# Designing a minibinder against an atypical Rib domain-containing protein

The target is an atypical Rib domain-containing protein from Lactobacillaceae.

Target sequence: MVRPENDTDKTTPSVPETKVPVTDPSNLTEDEKDQVKTNVTDTNKDTLPSGSQVTVGDDGTTTVTYPDGSKDTIPGSDLVRQSTDADKTTPSVPETKVPVADPSHLTDSEKDQVKTNVTDANKDNLPSGSQITVGNDGTTTVAYPDGSKDTVPGDKVVEGKSDADNNEPKVPATR

Starting binder: SSYREYFLSALESVKNNEEFQRFVFKVLFQIKDPDFKRYARRLLRRYQRAPDEAERQALIEEFKRALERFLESQ

Structure prediction before any mutation:
Amino acid sequence: MVRPENDTDKTTPSVPETKVPVTDPSNLTEDEKDQVKTNVTDTNKDTLPSGSQVTVGDDGTTTVTYPDGSKDTIPGSDLVRQSTDADKTTPSVPETKVPVADPSHLTDSEKDQVKTNVTDANKDNLPSGSQITVGNDGTTTVAYPDGSKDTVPGDKVVEGKSDADNNEPKVPATR
Amino acid sequence: SSYREYFLSALESVKNNEEFQRFVFKVLFQIKDPDFKRYARRLLRRYQRAPDEAERQALIEEFKRALERFLESQ
Repeated sequence: MVRPENDTDKTTPSVPETKVPVTDPSNLTEDEKDQVKTNVTDTNKDTLPSGSQVTVGDDGTTTVTYPDGSKDTIPGSDLVRQSTDADKTTPSVPETKVPVADPSHLTDSEKDQVKTNVTDANKDNLPSGSQITVGNDGTTTVAYPDGSKDTVPGDKVVEGKSDADNNEPKVPATR
Repeated sequence: SSYREYFLSALESVKNNEEFQRFVFKVLFQIKDPDFKRYARRLLRRYQRAPDEAERQALIEEFKRALERFLESQ
């Protein structure tokens, strides 16, 4: 077998930018292995020789087997990470938006109402110790105890009062 | 369910490749259906290979419609 002139750098697998979140990094499920395989394959689509095979072990360590039978490995620690509270939690979005005067500059009272709505919608849905913070444009952050977070865009939790006014016919002026 | 509204709102907020990849992995972690997971993985591959921003945006819209349909069937 003859290696390319630019030896292993031309055939050395690139590591995907984003690690796959997994429940147990020392014992991946088959679905988690499929996710790692897809991530490595897609990252290396343009550089791996045709006929290369990608095999994922129980700890995420991934073997690339080339057509000539030679192999490279990527450590599982480069490919997977422990799942976070954010990975395991999907926040509920309140059904009712808060009407606000200026959706880009909420008042403290409007922020408090958004926080109340999001808290109520997630009463039984969040890990203990989660915190909800509402920004000036209504963007709402759910911060989990482990330091991970999710956000809900402001336009899902507030609506401008003038949006309703702009769409309503005006009553003609009386004399 | 409010899971639907969260996923759809998060997808509408995707602005770049990194955010889209993270969104797809969150979907793959949360959703158990093997057929939908396979679809999501293939769509991520198509997104990463897309020739321009217009095709990437078209793929986001396709995924939004597919996700809406899947979540409504639950």

Every structure and binding outcome here comes from computation, not experiment.

## 1. Tyr6Gln, Phe29Leu and Lys37Arg

The binder's Tyr6, in helix 1, rests against target Thr90, Pro91, Asp150 and Val152 and hydrogen-bonds to Asp150. Its Phe29, in helix 2, touches target Ser83, Asp87 and Lys88, and its Lys37, in helix 3, forms a salt bridge with target Asp31.

This variant is predicted to bind less tightly than the starting binder, which remains the working design. No reliable binding pose emerges. Losing two aromatic rings may remove too much packing surface, but the swaps cannot be separated.

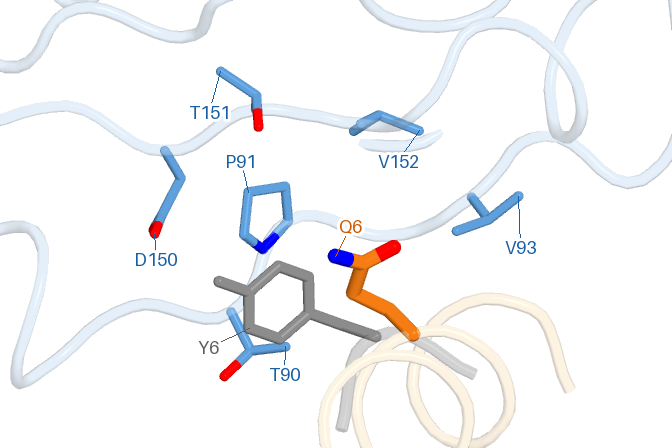
Tyr6Gln, with the old side chain gray, the new one orange, and target residues including Thr90, Pro91, Asp150 and Val152 blue. Only one of the repeated predictions is pictured each time, with dashes for its possible hydrogen bonds; the discussion ignores those that don't recur across predictions.

## 2. Ser2Asn and Phe29Tyr

Ser2, in the binder's opening loop, grazes target Pro91 and Ser92, while Phe29 lies against target Ser83, Asp87 and Lys88.

The predicted interaction benefits, and both swaps enter the working design. Asn2 brushes target Ser92, Val93 and Glu95, and Tyr29 keeps only target Lys88. Binder Glu5 gains a salt bridge to target Lys156, while helix 2 both gains and loses contacts. The bridge may help, but neither swap can be credited alone.

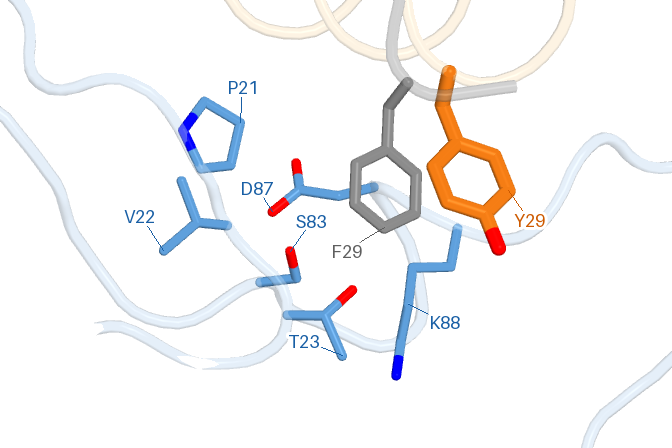
Phe29Tyr near target Pro21, Ser83, Asp87 and Lys88.

## 3. Tyr6Phe and Phe7Leu

In binder helix 1, Tyr6 covers target Thr90, Pro91, Val93, Asp150 and Val152, still hydrogen-bonding to Asp150. Its neighbor Phe7 leans on target Thr90.

When these swaps are modeled, the complex is stabilized, so both carry forward. Phe6 keeps that patch apart from Val93, and Leu7 still reaches target Thr90. The lost hydrogen bond appears dispensable, which suggests that the ring is what matters at position 6.

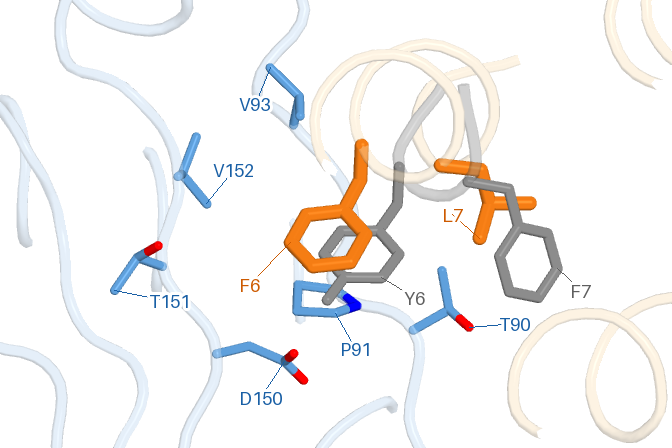
Tyr6Phe and Phe7Leu beside target Thr90, Pro91, Asp150 and Val152.

## 4. Tyr3Asn, Asn17His and Gln48Glu

Binder Tyr3 (helix 1) rests on target Thr90, Asn17 (helix 2) skims target Glu17, and Gln48 (helix 3) hydrogen-bonds to target Thr18.

The variant is expected to bind about as tightly as the working design and is not adopted. Each new residue reproduces its predecessor's contact, which probably explains the tie.

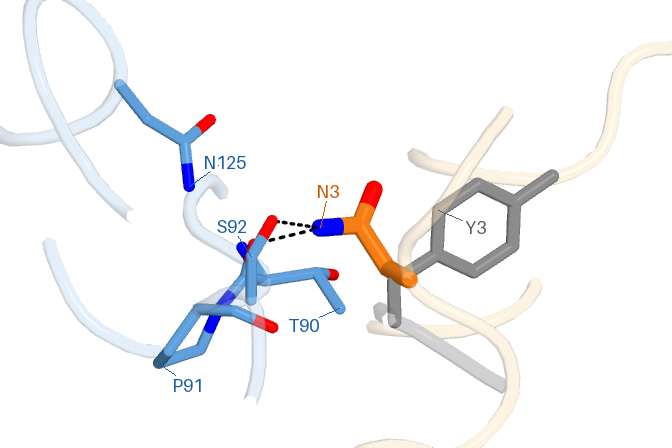
Tyr3Asn with target Thr90, Pro91, Ser92 and Asn125.

## 5. Tyr3Lys

Here binder Tyr3, which sits against target Thr90, changes alone.

The computed interaction improves, and Lys3 joins the working design. It touches target Thr90 and Ser92 and hydrogen-bonds to target Asn125. Lysine's long, flexible chain likely preserves the packing while carrying its amine to a partner that neither tyrosine nor asparagine engages. The gain comes even though binder Arg41 loses its salt bridge to target Asp31.

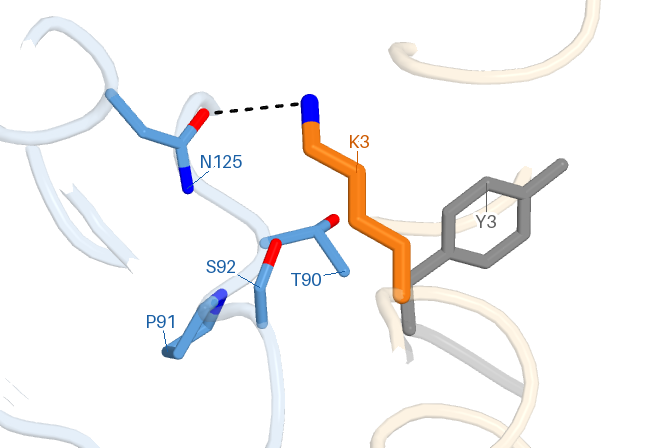
Tyr3Lys among target Thr90, Pro91, Ser92 and Asn125.

## 6. Glu18Pro

Glu18, in binder helix 2, has no persistent contact with the target.

With proline there, the modeled complex is destabilized, so Glu18 stays. Pro18 makes no lasting contact either, and binder Phe25 picks up target Val20, so the contacts don't explain the loss. Proline restricts the backbone and lacks an amide hydrogen, which may disturb the helix.

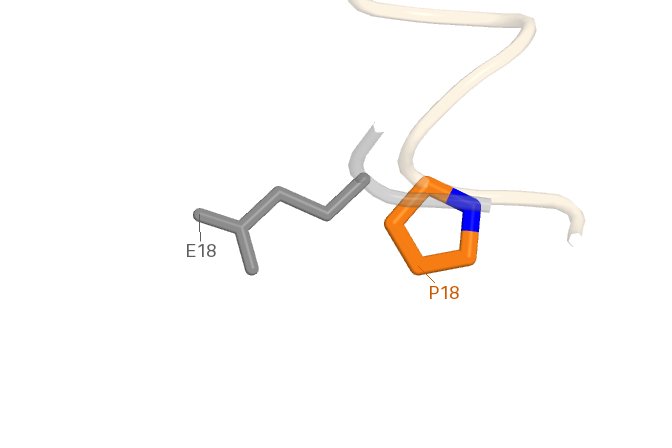
Glu18Pro, with no target residue near enough to show.

## 7. Phe25Tyr

Phe25, in binder helix 2, lies against target Thr18 and Pro21.

Predicted binding is about as tight as before, and the working design keeps Phe25. Tyr25 retains both contacts and adds a hydrogen bond to target Asn39. That bond may only repay the cost of taking the hydroxyl out of water.

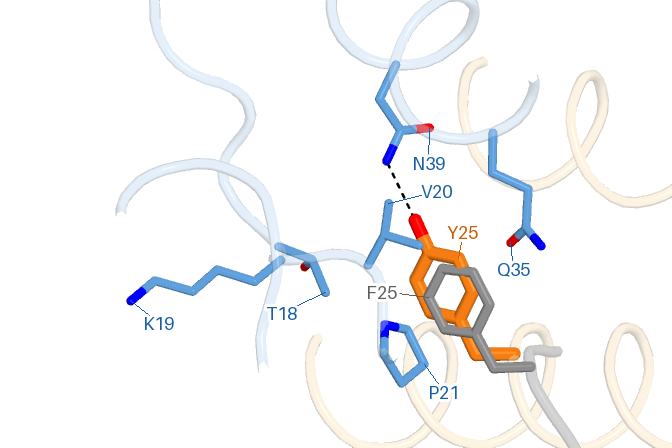
Phe25Tyr near target Thr18, Pro21 and Asn39.

## 8. Phe6Leu, Ser9Asp and Leu28Asn

Binder Phe6 occupies the target patch of Thr90, Pro91, Asp150 and Val152, and Ser9, a turn along helix 1, touches target Lys156. Leu28, in binder helix 2, has no consistent partner.

The predicted interaction suffers badly, and the swaps are dropped. The binder shifts, leaving Leu6 on target Ser92, Asp9 grazing target Val93 and Asn28 grazing target Gln35. Binder Lys3 loses target Thr90 and Asn125, and new salt bridges elsewhere fail to compensate. Leucine may be too small to anchor helix 1, though the other swaps could contribute.

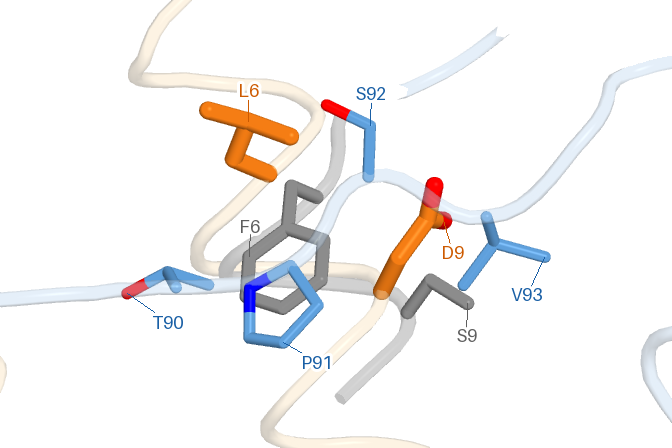
Phe6Leu and Ser9Asp near target Thr90, Pro91, Ser92 and Val93, with the old binder overlaid on the new pose.

## 9. Lys3Arg and Lys26Phe

Binder Lys3 contacts target Thr90, Ser92 and Asn125. Lys26, in binder helix 2, hydrogen-bonds to the backbone of target Ala86 and Thr89 and forms a salt bridge with target Asp150.

This variant is predicted to bind far less tightly, so both lysines stay. It cannot be placed reliably on the target. Phenylalanine offers neither the charge nor the hydrogen bonds of Lys26, making it a plausible culprit, although Arg3 is not cleared.

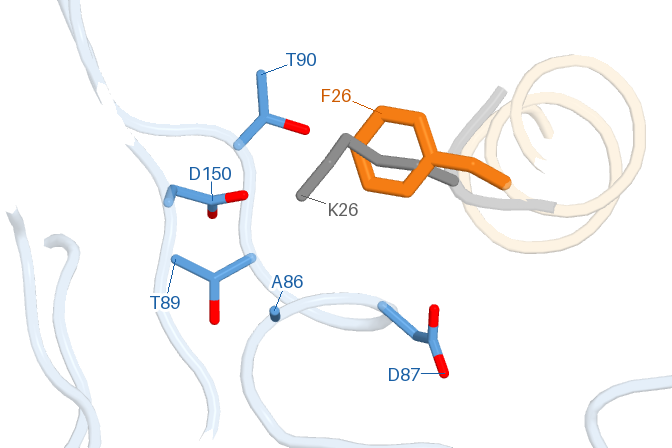
Lys26Phe beside target Ala86, Thr89 and Asp150.

## 10. Glu5Met and Leu7Asn

In binder helix 1, Glu5 touches target Val93 and pairs with the charge of target Lys156, while Leu7 rests on target Thr90.

The computed interaction suffers heavily, and neither swap is kept. There is no dependable pose to inspect. Methionine cannot form the salt bridge, and asparagine is more polar and less suited to a helix than leucine, so either could be responsible.

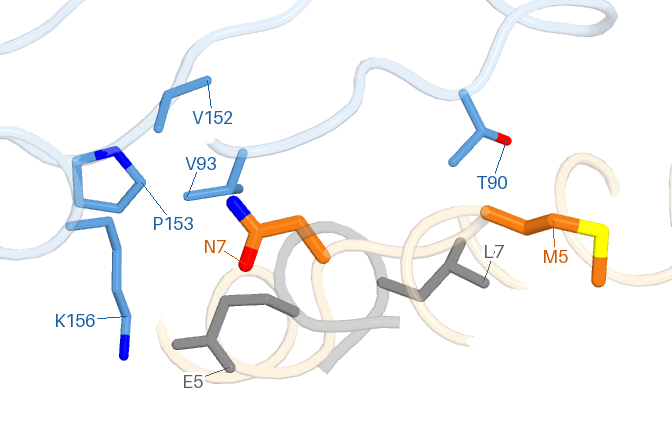
Leu7Asn and Glu5Met near target Thr90, Val93 and Lys156, with the variant overlaid on the earlier design's pose.

## 11. Lys3Tyr, Leu28Pro and Arg41Asn

Binder Lys3 reaches target Thr90, Ser92 and Asn125. Its Leu28 has no regular contact, and its Arg41, in helix 3, only skims target Gln35.

Modeling these swaps strongly destabilizes the complex, and the working design stands. Tyr3 keeps only target Thr90, while Pro28 and Asn41 hold no lasting contacts. Undoing the earlier lysine gain probably costs something, and a proline inside helix 2 may distort that part of the binding face.

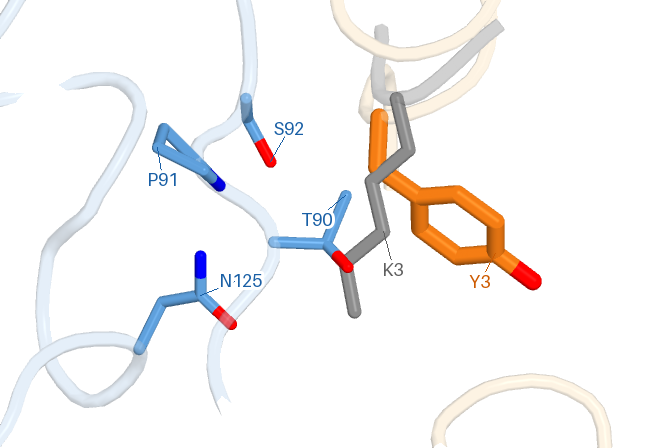
Lys3Tyr with target Thr90, Pro91, Ser92 and Asn125.

## 12. Lys3Asn, Tyr29Gln and Gln30Tyr

Binder Lys3, with its bond to target Asn125, changes alongside two helix 2 residues. Tyr29 leans on target Lys88, and Gln30 touches and hydrogen-bonds to target Thr90.

The variant is expected to bind much more weakly and is set aside. Asn3 hydrogen-bonds to target Ser92 and the backbone of Thr90 and Pro91, but misses Asn125. Gln29 only brushes target Asp87, and Tyr30 touches target Thr90 without bonding to it. The new hydrogen bonds apparently cannot offset the combined losses.

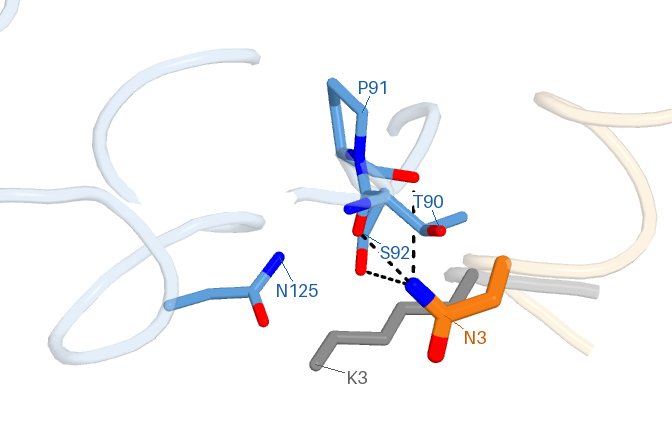
Lys3Asn beside target Thr90, Pro91, Ser92 and Asn125.

## 13. Lys3Arg, Glu5Ser and Leu7Ile

All three sit in binder helix 1. Lys3 meets target Thr90, Ser92 and Asn125, Glu5 meets target Val93 and Lys156, and Leu7 meets target Thr90.

The predicted interaction deteriorates sharply, so nothing carries forward. No trustworthy pose is found. As in variant 10, the acid at position 5 is gone, hinting that its salt bridge matters, but both variants also replace Leu7, and Arg3 appears in variant 9 too.

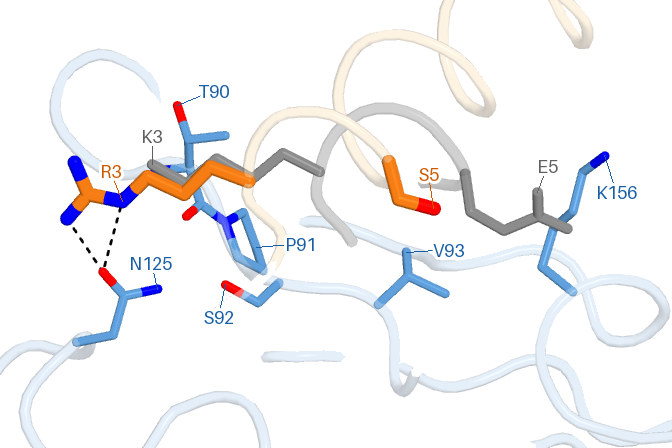
Lys3Arg and Glu5Ser near target Thr90, Val93, Asn125 and Lys156.

## 14. Phe25Val and Gln30Val

In binder helix 2, Phe25 covers target Thr18 and Pro21, and Gln30 hydrogen-bonds to target Thr90.

With both valines modeled, the complex is essentially unaffected, and the working design is unchanged. Val25 touches target Pro21 and Asp87, and Val30 sits on target Thr90 without a hydrogen bond. Modest nonpolar contact may suffice at both sites, unless opposing effects cancel.

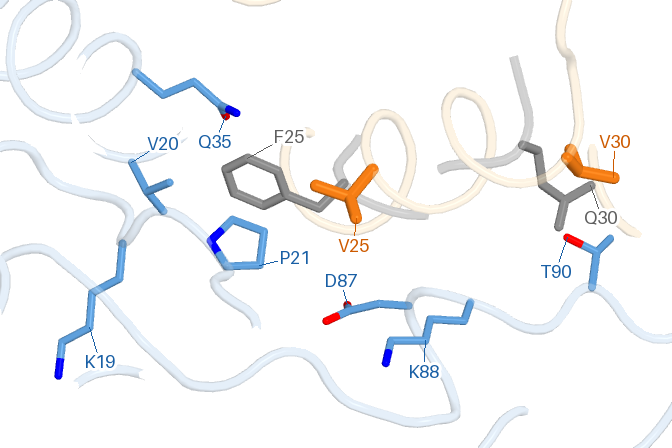
Phe25Val and Gln30Val near target Pro21, Asp87 and Thr90.

## 15. Gln21Val, Phe25Tyr and Tyr29Ile

These lie along one face of binder helix 2, with Gln21 on target Thr18, Phe25 on target Thr18 and Pro21, and Tyr29 on target Lys88.

This variant is predicted to bind more tightly, and all three swaps are kept. Val21 holds target Thr18. Tyr25 contacts target Val20, Pro21 and Gln35 and hydrogen-bonds to Asn39, while Ile29 spans target Pro21, Asp87 and Lys88. Binder Gln30 also regains a bond to the backbone of target Asp87. Since Phe25Tyr alone is neutral, the gain likely needs one or both branched residues, which may seat the helix more snugly.

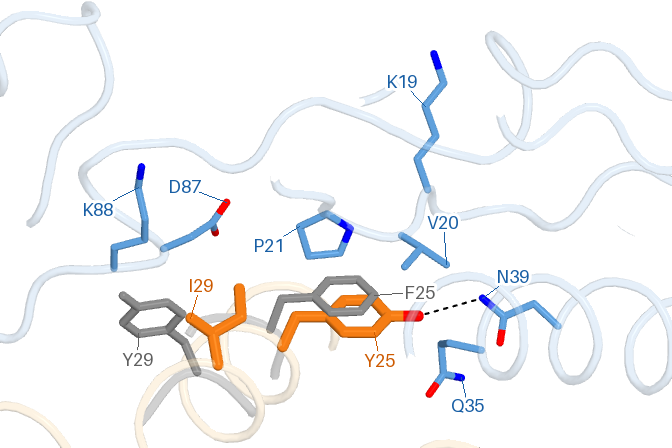
Phe25Tyr and Tyr29Ile among target Val20, Pro21, Asn39, Asp87 and Lys88.

## The overall best design

Variant 15 is the overall best, with predicted binding far better than the starting binder's. It carries Ser2Asn, Tyr3Lys, Tyr6Phe, Phe7Leu, Gln21Val, Phe25Tyr and Phe29Ile.

Final binder: SNKREFLLSALESVKNNEEFVRFVYKVLIQIKDPDFKRYARRLLRRYQRAPDEAERQALIEEFKRALERFLESQ

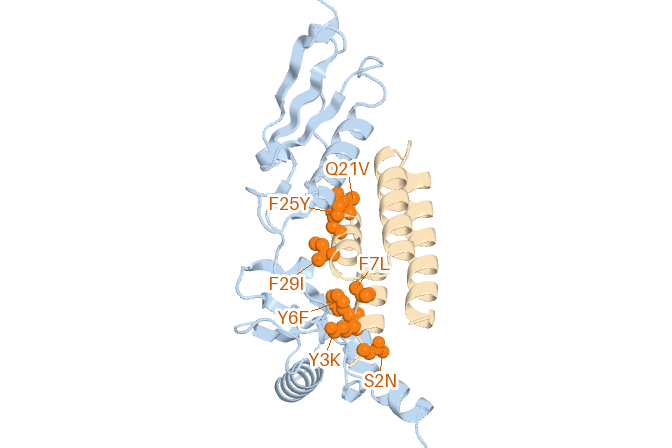
The final complex, with the target pale blue, the binder pale orange and side chains that differ from the start as orange spheres.

## What this target wants from a binder

In helix 1, the predictions favor an aromatic ring at position 6 against target Thr90, Pro91, Asp150 and Val152, with leucine at 7 and an acid at 5 facing target Lys156. Lysine at 3, reaching target Asn125, is the only gain traced to a single swap.

In helix 2, they favor keeping lysine at 26 for target Asp150 and the backbone of Ala86 and Thr89. Valine at 21, tyrosine at 25 and isoleucine at 29 do well as a set along target Thr18, Pro21 and Lys88. Binder Gln30 bonds to the backbone around target Thr89, though valine is tolerated there alongside Val25. In helix 3, Arg45 and Arg49 pair with target Asp42, but no variant tests them.

The predictions disfavor proline in helix 2 and variants that remove the ring at 6 or the charges at 5 and 26. Apart from Glu18Pro, those warnings rest on combined swaps. Extra hydrogen bonds or salt bridges do not by themselves ensure tighter predicted binding.